# Side chains at the interface of a minibinder and a bacterial protein

The target was a carboxymuconolactone decarboxylase family protein from a Myxococcales bacterium. Its site comprised several helices and adjoining loops, with both hydrophobic and charged side chains.

Target sequence: MSRLPRFRRREAQYRDALLAAVLPAPGGDLPALEDLDLRAFWDEFDVVAPAHVRAGLRAASLTLGLLPRALGYGRALPELSADEREELIVRASAITGMAELVEVAKVVAGLAYFSDPAVQAAGRALGAPRESAKGDQP

Starting minibinder, 81 residues: MSERERRRRRFSPEDPEFREFIREKMDEIYELFERLGDSDDKEEKAKLWERIKDLVEELKFLLFDGFEDEELAERFYEEFR

Folding the sequences together gives this model.
Amino acid sequence: MSRLPRFRRREAQYRDALLAAVLPAPGGDLPALEDLDLRAFWDEFDVVAPAHVRAGLRAASLTLGLLPRALGYGRALPELSADEREELIVRASAITGMAELVEVAKVVAGLAYFSDPAVQAAGRALGAPRESAKGDQP
Amino acid sequence: MSERERRRRRFSPEDPEFREFIREKMDEIYELFERLGDSDDKEEKAKLWERIKDLVEELKFLLFDGFEDEELAERFYEEFR
């Protein structure tokens, strides 16, 4: 029982590193995916996402999380720098079996990020110099 | 083959045409996001954000609500809302 929480924690680390790798920090006006509180997204995802999407993300997380060791980086995905992660994703995308896993990760990262309330609020603020003063709600 | 059966095949997660459509949609979202991050033009950023938002909503529909399989669709609505 205590070993399952540790295994799930490591799998979550791979998942989070993978999502951050496929959807890098946007560089200023919007939060980075890795800085979001995605607990509500994962709670809903674990209940409502189709089984093949859940299984695909798990396969992508475990496979791509460990792929850097097989490619000579000496560390797993969570321990790579942002530049190393970007390079890892480019290399994985060139490998037929891995490319599909990258695509699953991209889909989930996009859903998690662009559906996040903080991201949506920041996105609405981009076009309105007085959005908070205007009071226009979503 | 009935029209409904063709629609079901087109939206199946295993269909190569569906998977390619999803890939193209995701590539566009990511490209627009990169352009948004690189832009200094407030009006351009707002337009890019609205396009991204529309594409993400379409993606959600295709992945979670767009299936023509009645059994899968019923289970999906019950689980997702």
């Amino acid at each position: 029982m205590s070993r399952l929480p540790r295994f799930r924690r490591r799998e979550a680390q791979y998942r989070d590193a993978l999502l951050a790798a496929v959807l890098p920090a946007p560089g200023g006006d919007l939060p980075a995916l890795e800085d979001l509180d995605l607990r509500a997204f994962w709670d809903e995802f674990d209940v409502v996402a189709p089984a093949h999407v859940r299984a695909g993300l798990r396969a992508a997380s475990l496979t791509l999380g460990l792929l850097p060791r097989a490619l000579g980086y000496g560390r797993a995905l969570p321990e790579l720098s942002a530049d190393e992660r970007e390079e890892l994703i480019v290399r994985a995308s060139a490998i037929t079996g891995m490319a599909e896993l990258v695509e699953v990760a991209k889909v989930v990262a996009g859903l998690a990020y662009f559906s996040d309330p903080a991201v949506q609020a920041a996105g609405r603020a981009l076009g309105a110099p007085r959005e908070s003063a205007k009071g226009d709600q979503p | 083959m009935s029209e409904r059966e063709r629609r079901r095949r087109r939206f199946s997660p295993e269909d190569p045409e569906f998977r390619e459509f999803i890939r193209e949609k995701m590539d566009e979202i990511y490209e627009l996001f990169e352009r948004l991050g690189d832009s200094d033009d407030k009006e351009e950023k707002a337009k890019l954000w609205e396009r991204i938002k529309d594409l993400v909503e379409e993606l959600k529909f295709l992945l979670f609500d767009g299936f023509e399989d009645e059994e899968l669709a019923e289970r999906f609505y019950e689980e997702f809302r």

All structures and effects on binding described here came from computation, not laboratory measurement. Each trial made one or more substitutions in the parent sequence, meaning the best binder so far, and was compared with it.

## The contact helices and their surroundings

Trial 1 made M26E/L59F. In the binder's second helix, Met26 rested on target Val107, while Leu59 in the third grazed target Leu111. Modelled with the target, the variant seemed a weaker binder and was set aside. It had no reliable pose. A charge against valine may have been costly, but this trial could not separate the substitutions.

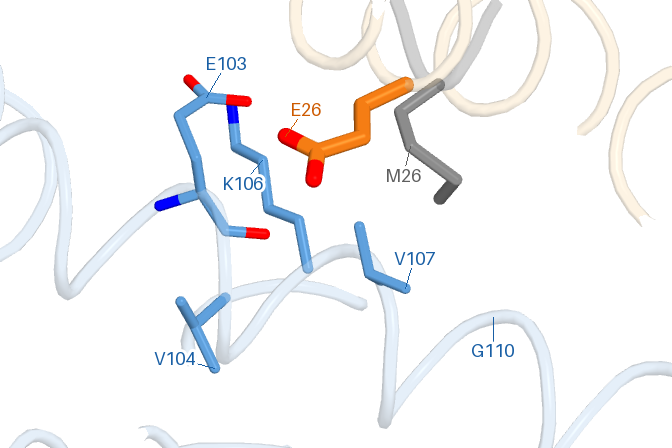
M26E laid onto the parent's pose, with the old side chain gray, the new one orange, and target residues including Glu103, Lys106 and Val107 blue. Only one of the repeated predictions is pictured each time, with dashes for its possible hydrogen bonds; the text counts only contacts that most of the models share.

Trial 2, K42R, changed a third-helix lysine that only brushed target Leu126. According to the model, it likely had no effect on binding, and it was not kept. Arginine formed a salt bridge with target Asp29 and a hydrogen bond to the backbone of target Ala125. Binder Phe64 and Phe67 lost contacts, perhaps offsetting these gains.

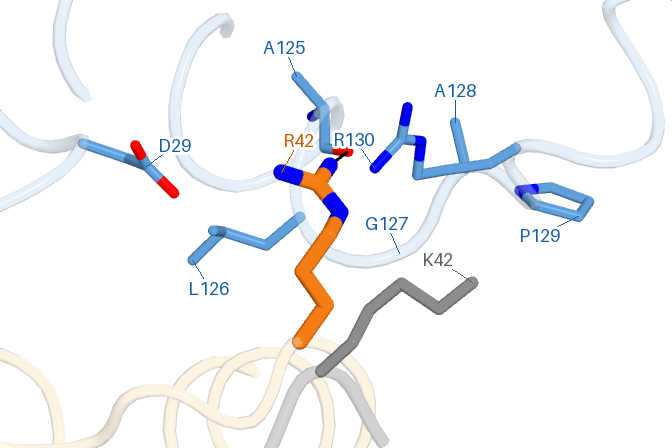
K42R beside target Asp29, Ala125 and Leu126.

Trial 3, E17A, replaced a second-helix glutamate with no lasting target contact. The predicted outcome was unchanged affinity, and Glu17 stayed. Alanine made no steady contact either, suggesting a position outside the interface.

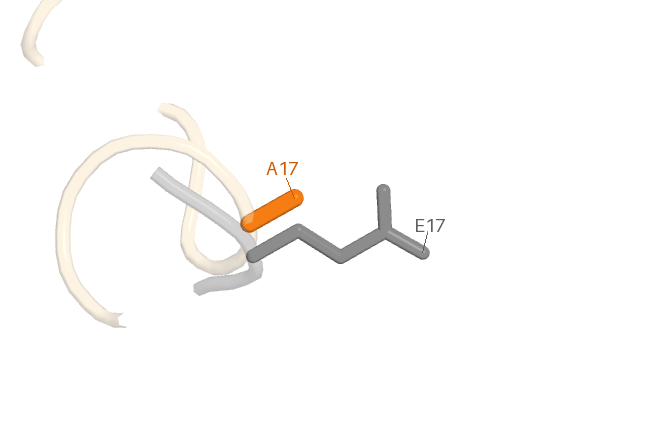
E17A, with no target residue near enough to draw.

Trial 4, R81Q, altered the binder's C-terminal residue, which did not engage the target. The variant was expected to bind as well as the parent sequence and was not adopted. Glutamine also stayed free. Elsewhere, binder Asp27 no longer sat near the like charge of target Glu103, but binder Phe67 lost touch with target His52.

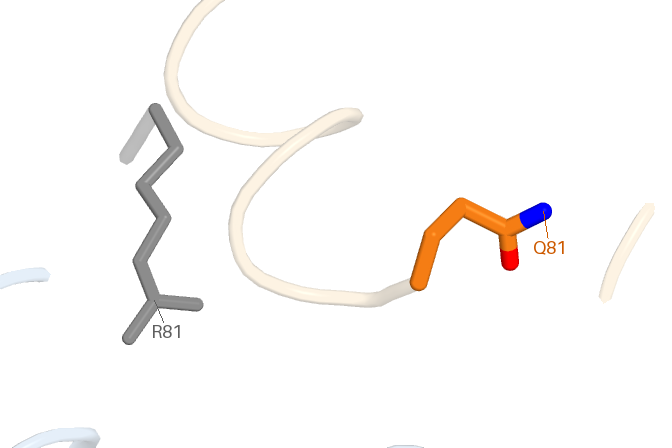
R81Q, with the parent laid onto the new pose and no target residue nearby.

Trial 5 made K60G/L63M in the third helix. Lys60 lay against target Leu111, and Leu63 skimmed target Pro50, Val107 and Leu111. The modelled variant appeared to bind more weakly and was dropped. No dependable pose emerged. Glycine removes side-chain packing and tends to destabilize helices, although methionine may have shared the blame.

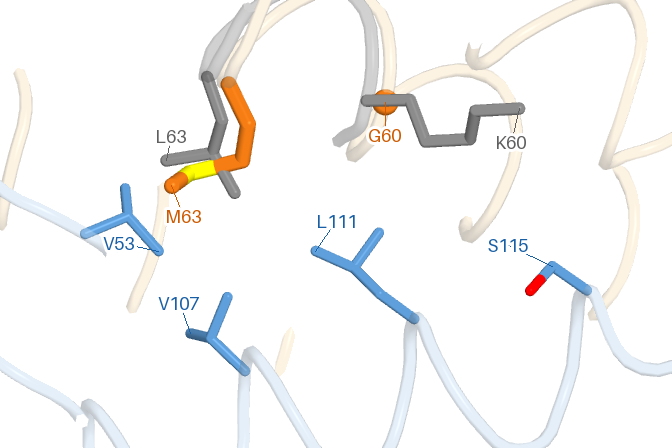
K60G/L63M among target Val53, Val107, Leu111 and Ser115.

## Aromatic contacts and their neighbours

Trial 6 made F33M/L36F in the second helix. Phe33 nestled among target Leu23, Pro26, Leu30, Tyr113 and Phe114, while Leu36 touched target Leu30 and Leu126. By the model's account, the pair likely diminished binding, so it was discarded. The binder could not be placed with confidence. Both new residues were still hydrophobic, which suggested that shape mattered at one or both positions.

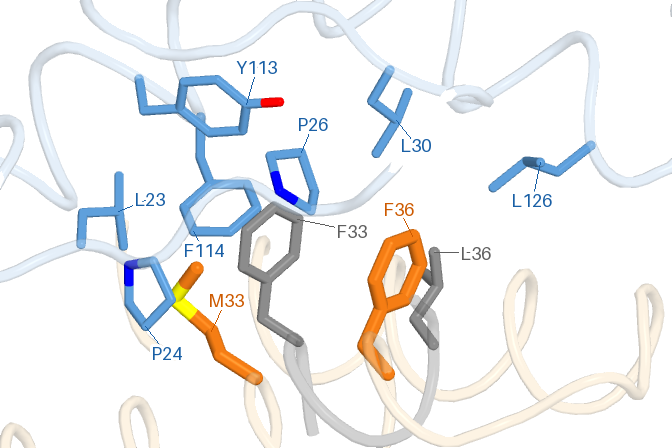
F33M/L36F near target Leu23, Leu30, Tyr113, Phe114 and Leu126.

Trial 7, F64Q, removed a third-helix ring that lay on target Ala49, Pro50 and Leu111. No change in affinity was predicted, and the parent sequence stood. Glutamine held no steady contact, binder Phe67 lost target His52, and binder Trp49 exchanged target Gln120 for Leu126. The ring's contacts were apparently dispensable.

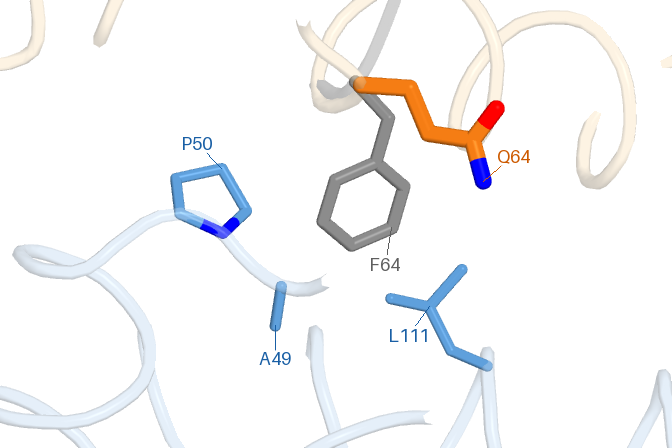
F64Q facing target Ala49, Pro50 and Leu111.

Trial 8, Y30E, replaced a second-helix tyrosine that pressed against target Leu23 and Lys106 and hydrogen-bonded to that lysine's backbone. The variant was expected to bind less tightly than the parent sequence and was rejected. Its pose was uncertain. Although glutamate might attract lysine, it probably could not replace the ring's packing or the hydrogen bond.

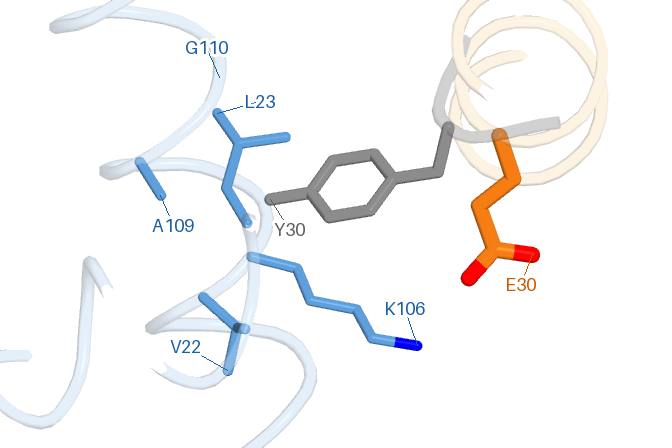
Y30E laid onto the parent's pose, near target Leu23, Lys106 and Gly110.

Trial 9, K45H, changed a third-helix lysine that formed a salt bridge with target Asp29 and leaned on target Leu126. In the modelled complex, the variant seemed a weaker binder, so Lys45 remained. No convincing arrangement was found. Histidine, shorter and mostly neutral, presumably lacked lysine's combination of reach and charge.

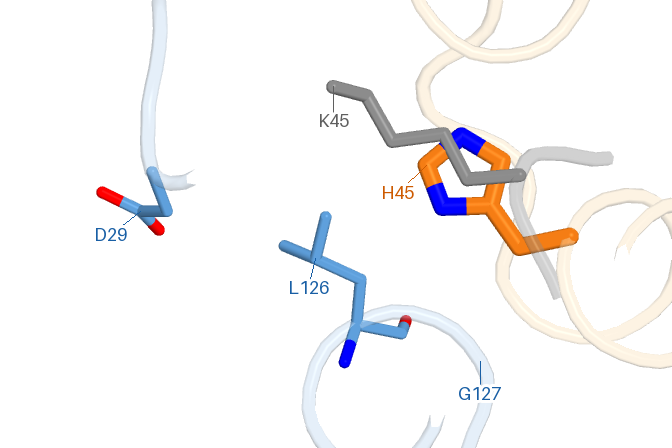
K45H beside target Asp29, Leu126 and Gly127.

Trial 10, W49D, replaced a third-helix tryptophan spread across target Phe114, Val119, Gln120 and Gly123. The model indicated that this likely weakened binding, and Trp49 was retained. The variant had no trustworthy pose. A small, charged aspartate was probably unable to cover this largely nonpolar surface.

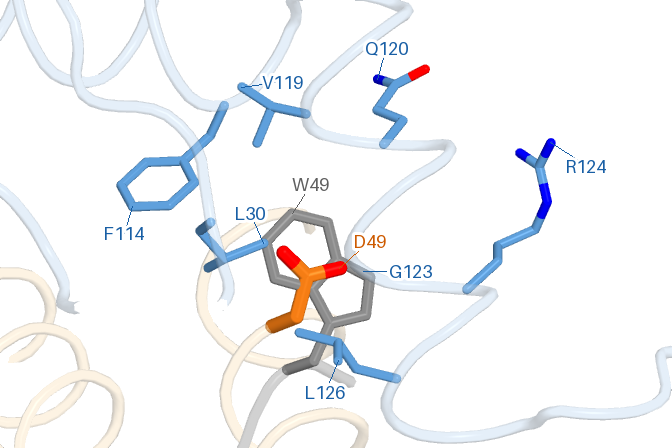
W49D near target Phe114, Val119, Gln120 and Gly123.

## Around target Glu103 and Pro50

Trial 11, R23K, exchanged a second-helix arginine lying against target Glu103. The prediction was no change in affinity, so Arg23 stayed. Lysine touched the same glutamate, suggesting that either long, positive side chain suited this spot.

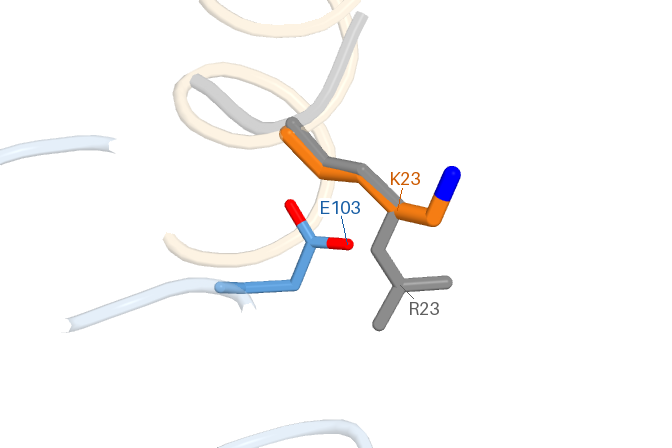
R23K opposite target Glu103.

Trial 12 made E14N/F64Y. Glu14, in a binder loop, had no stable target contact, while Phe64 touched target Ala49, Pro50 and Leu111. The variant was expected to bind more tightly and became the parent sequence. Asn14 remained unengaged, and Tyr64 kept the same partners. Tyrosine preserves the ring while adding a polar hydroxyl, but the contacts did not explain the gain, and neither substitution could be credited alone.

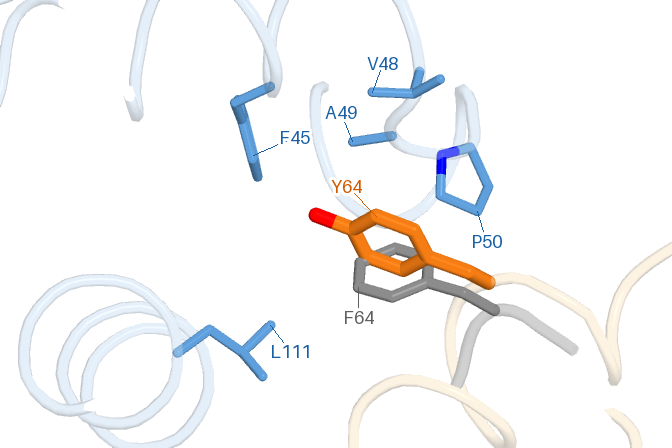
F64Y among target Phe45, Val48, Ala49, Pro50 and Leu111.

Trial 13 made M26E alone. In this parent sequence, Met26 touched target Glu103, Lys106 and Val107. Modelled with the target, the variant looked like a weaker binder and was dropped. It lacked a reliable pose, as in trial 1, this time without L59F. Glutamate probably suited neither the hydrophobic valine nor the negative charge of target Glu103.

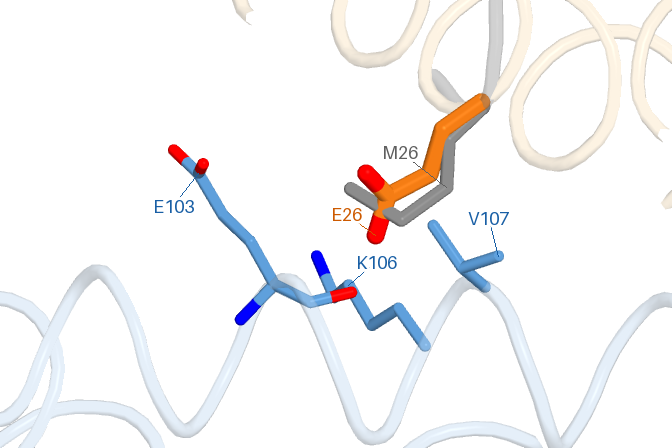
M26E facing target Glu103, Lys106 and Val107.

## The binder's tail and third helix

Trial 14, F80P, changed a residue in the binder's terminal loop with no persistent target contact. From what the model showed, it likely enhanced binding, and it joined the parent sequence. Proline made no steady contact either, so the interface offered no explanation. An indirect effect on the tail's conformation was possible.

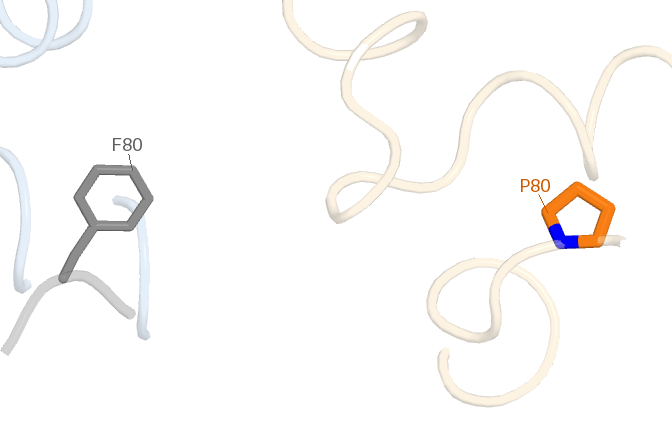
F80P, with the parent laid onto the new pose and no target residue in range.

Trial 15, K53M, replaced a third-helix lysine that had no regular partner on the target. The predicted outcome was a gain of affinity, and the substitution was carried forward. Methionine settled against target Phe114 and Gln120, while binder Trp49 gave up its contact with that glutamine. The flexible, uncharged side chain probably extended the hydrophobic cluster around the target's ring.

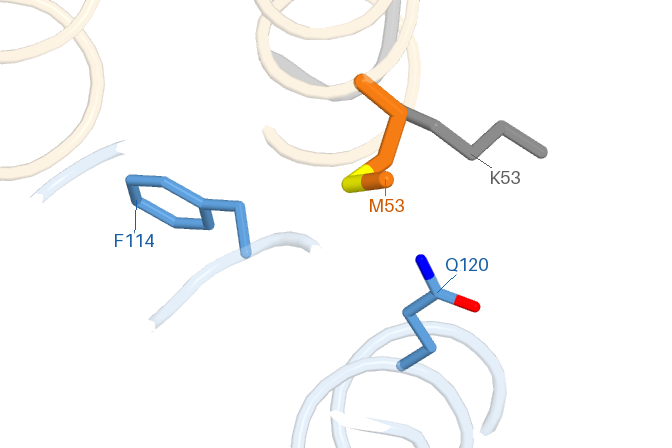
K53M beside target Phe114 and Gln120.

## The polar margins

Trial 16 made K42R in the updated parent sequence, where Lys42 lightly touched target residues Leu126 to Pro129. The variant was expected to bind about equally well and was not kept. Arginine rested on target Gly127, and binder Arg19 gained a salt bridge with target Glu100. Such peripheral contacts may have added little because water competes for charged groups.

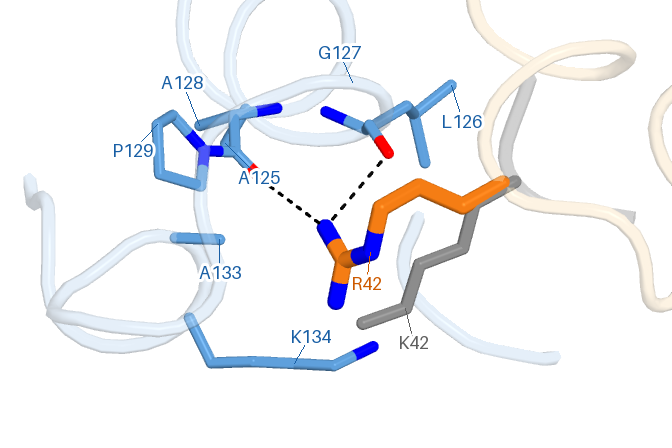
K42R alongside target Leu126, Gly127, Ala128 and Pro129.

Trial 17, R23E, reversed the charge of an arginine that now both touched target Glu103 and formed a salt bridge with it. The modelled variant seemed a far weaker binder and was rejected. Glu23 still lay against target Glu103, bringing like charges together, and binder Met26 lost its contacts with target Glu103 and Lys106. Since lysine had been tolerated, replacing attraction with repulsion was the likely cause.

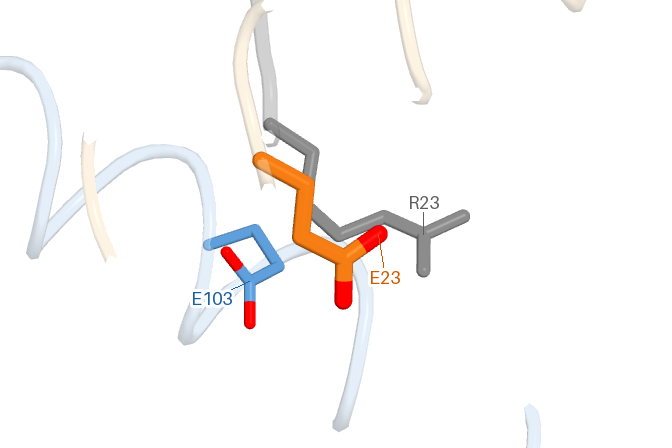
R23E opposite target Glu103.

Trial 18 made E20A/A46G. Glu20 in the second helix had no consistent target contact, and Ala46 in the third just reached target Gly127. The model suggested no effect on binding, and neither substitution was kept. Ala20 stayed free, Gly46 still grazed the same glycine, and binder Leu63 gained contact with target Val53. Neither original side chain seemed to contribute much.

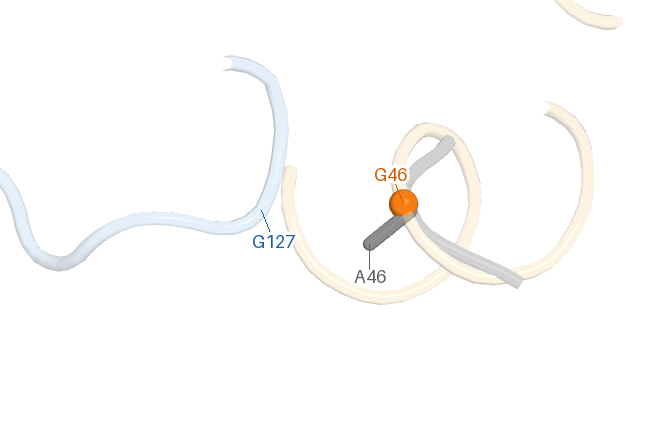
A46G near target Gly127.

Trial 19 made F18M/K42R. Phe18 in the second helix did not engage the target, while Lys42 skirted target residues Leu126 to Pro129. Predicted affinity was unchanged, and the parent sequence stood. Met18 found no steady partner. Arg42 touched target Gly127 and hydrogen-bonded to the backbone of target Ala128, but approached the like charge of target Arg130. Its shifting partners across trials suggested a loosely held position.

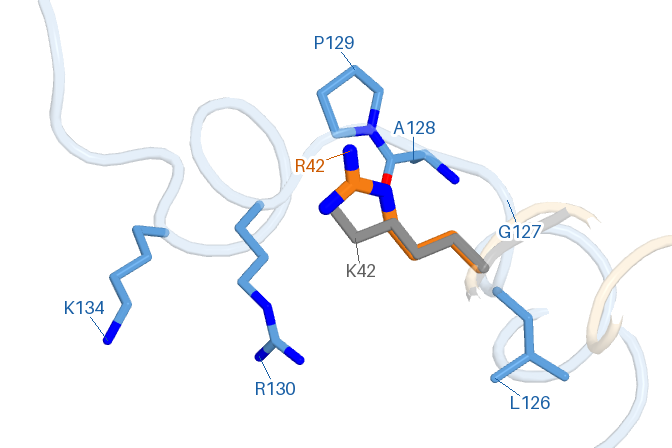
K42R near target Gly127, Ala128 and Arg130.

## The interface as a whole

The best design came from trial 15 and carried E14N/K53M/F64Y/F80P. It was predicted to bind far better than the starting design, with a confidently modelled interface.

Final sequence: MSERERRRRRFSPNDPEFREFIREKMDEIYELFERLGDSDDKEEKAKLWERIMDLVEELKFLLYDGFEDEELAERFYEEPR

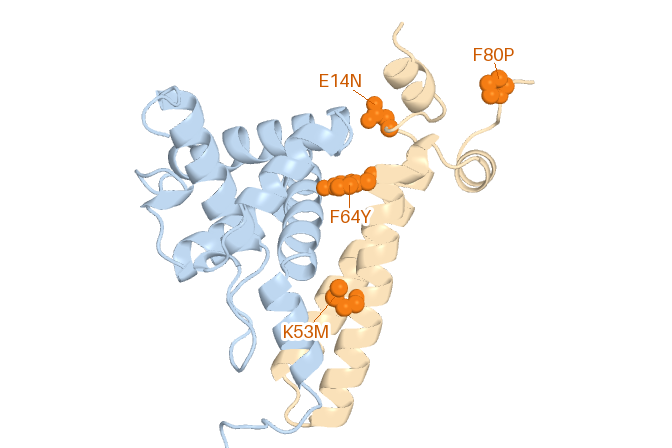
The final complex, with the target pale blue, the binder pale orange and the E14N/K53M/F64Y/F80P side chains as orange spheres.

The predictions favored a broad hydrophobic face across the binder's second and third helices. Binder Ile29, Phe33, Trp49, Ile52 and Val56 gathered around target Phe114, where methionine at binder position 53 was preferred to lysine. Binder Met26 and Tyr30 supplied nonpolar packing and a backbone hydrogen bond around target Lys106. Binder Leu59, Lys60 and Leu63 together covered target Val107 and Leu111, while binder Tyr64 and Phe67 reached target Pro50, although a ring at position 64 did not appear essential.

At the margins, the predictions favored a positive side chain at binder position 23, opposite target Glu103, and lysine over histidine at 45, beside target Leu126. Proline at binder position 80 was also preferred, despite making no steady contact. The changes to avoid were acidic residues at binder positions 26, 30, 49 and especially 23, along with the pairs F33M/L36F and K60G/L63M. Extra polar contacts from binder position 42 brought no predicted benefit.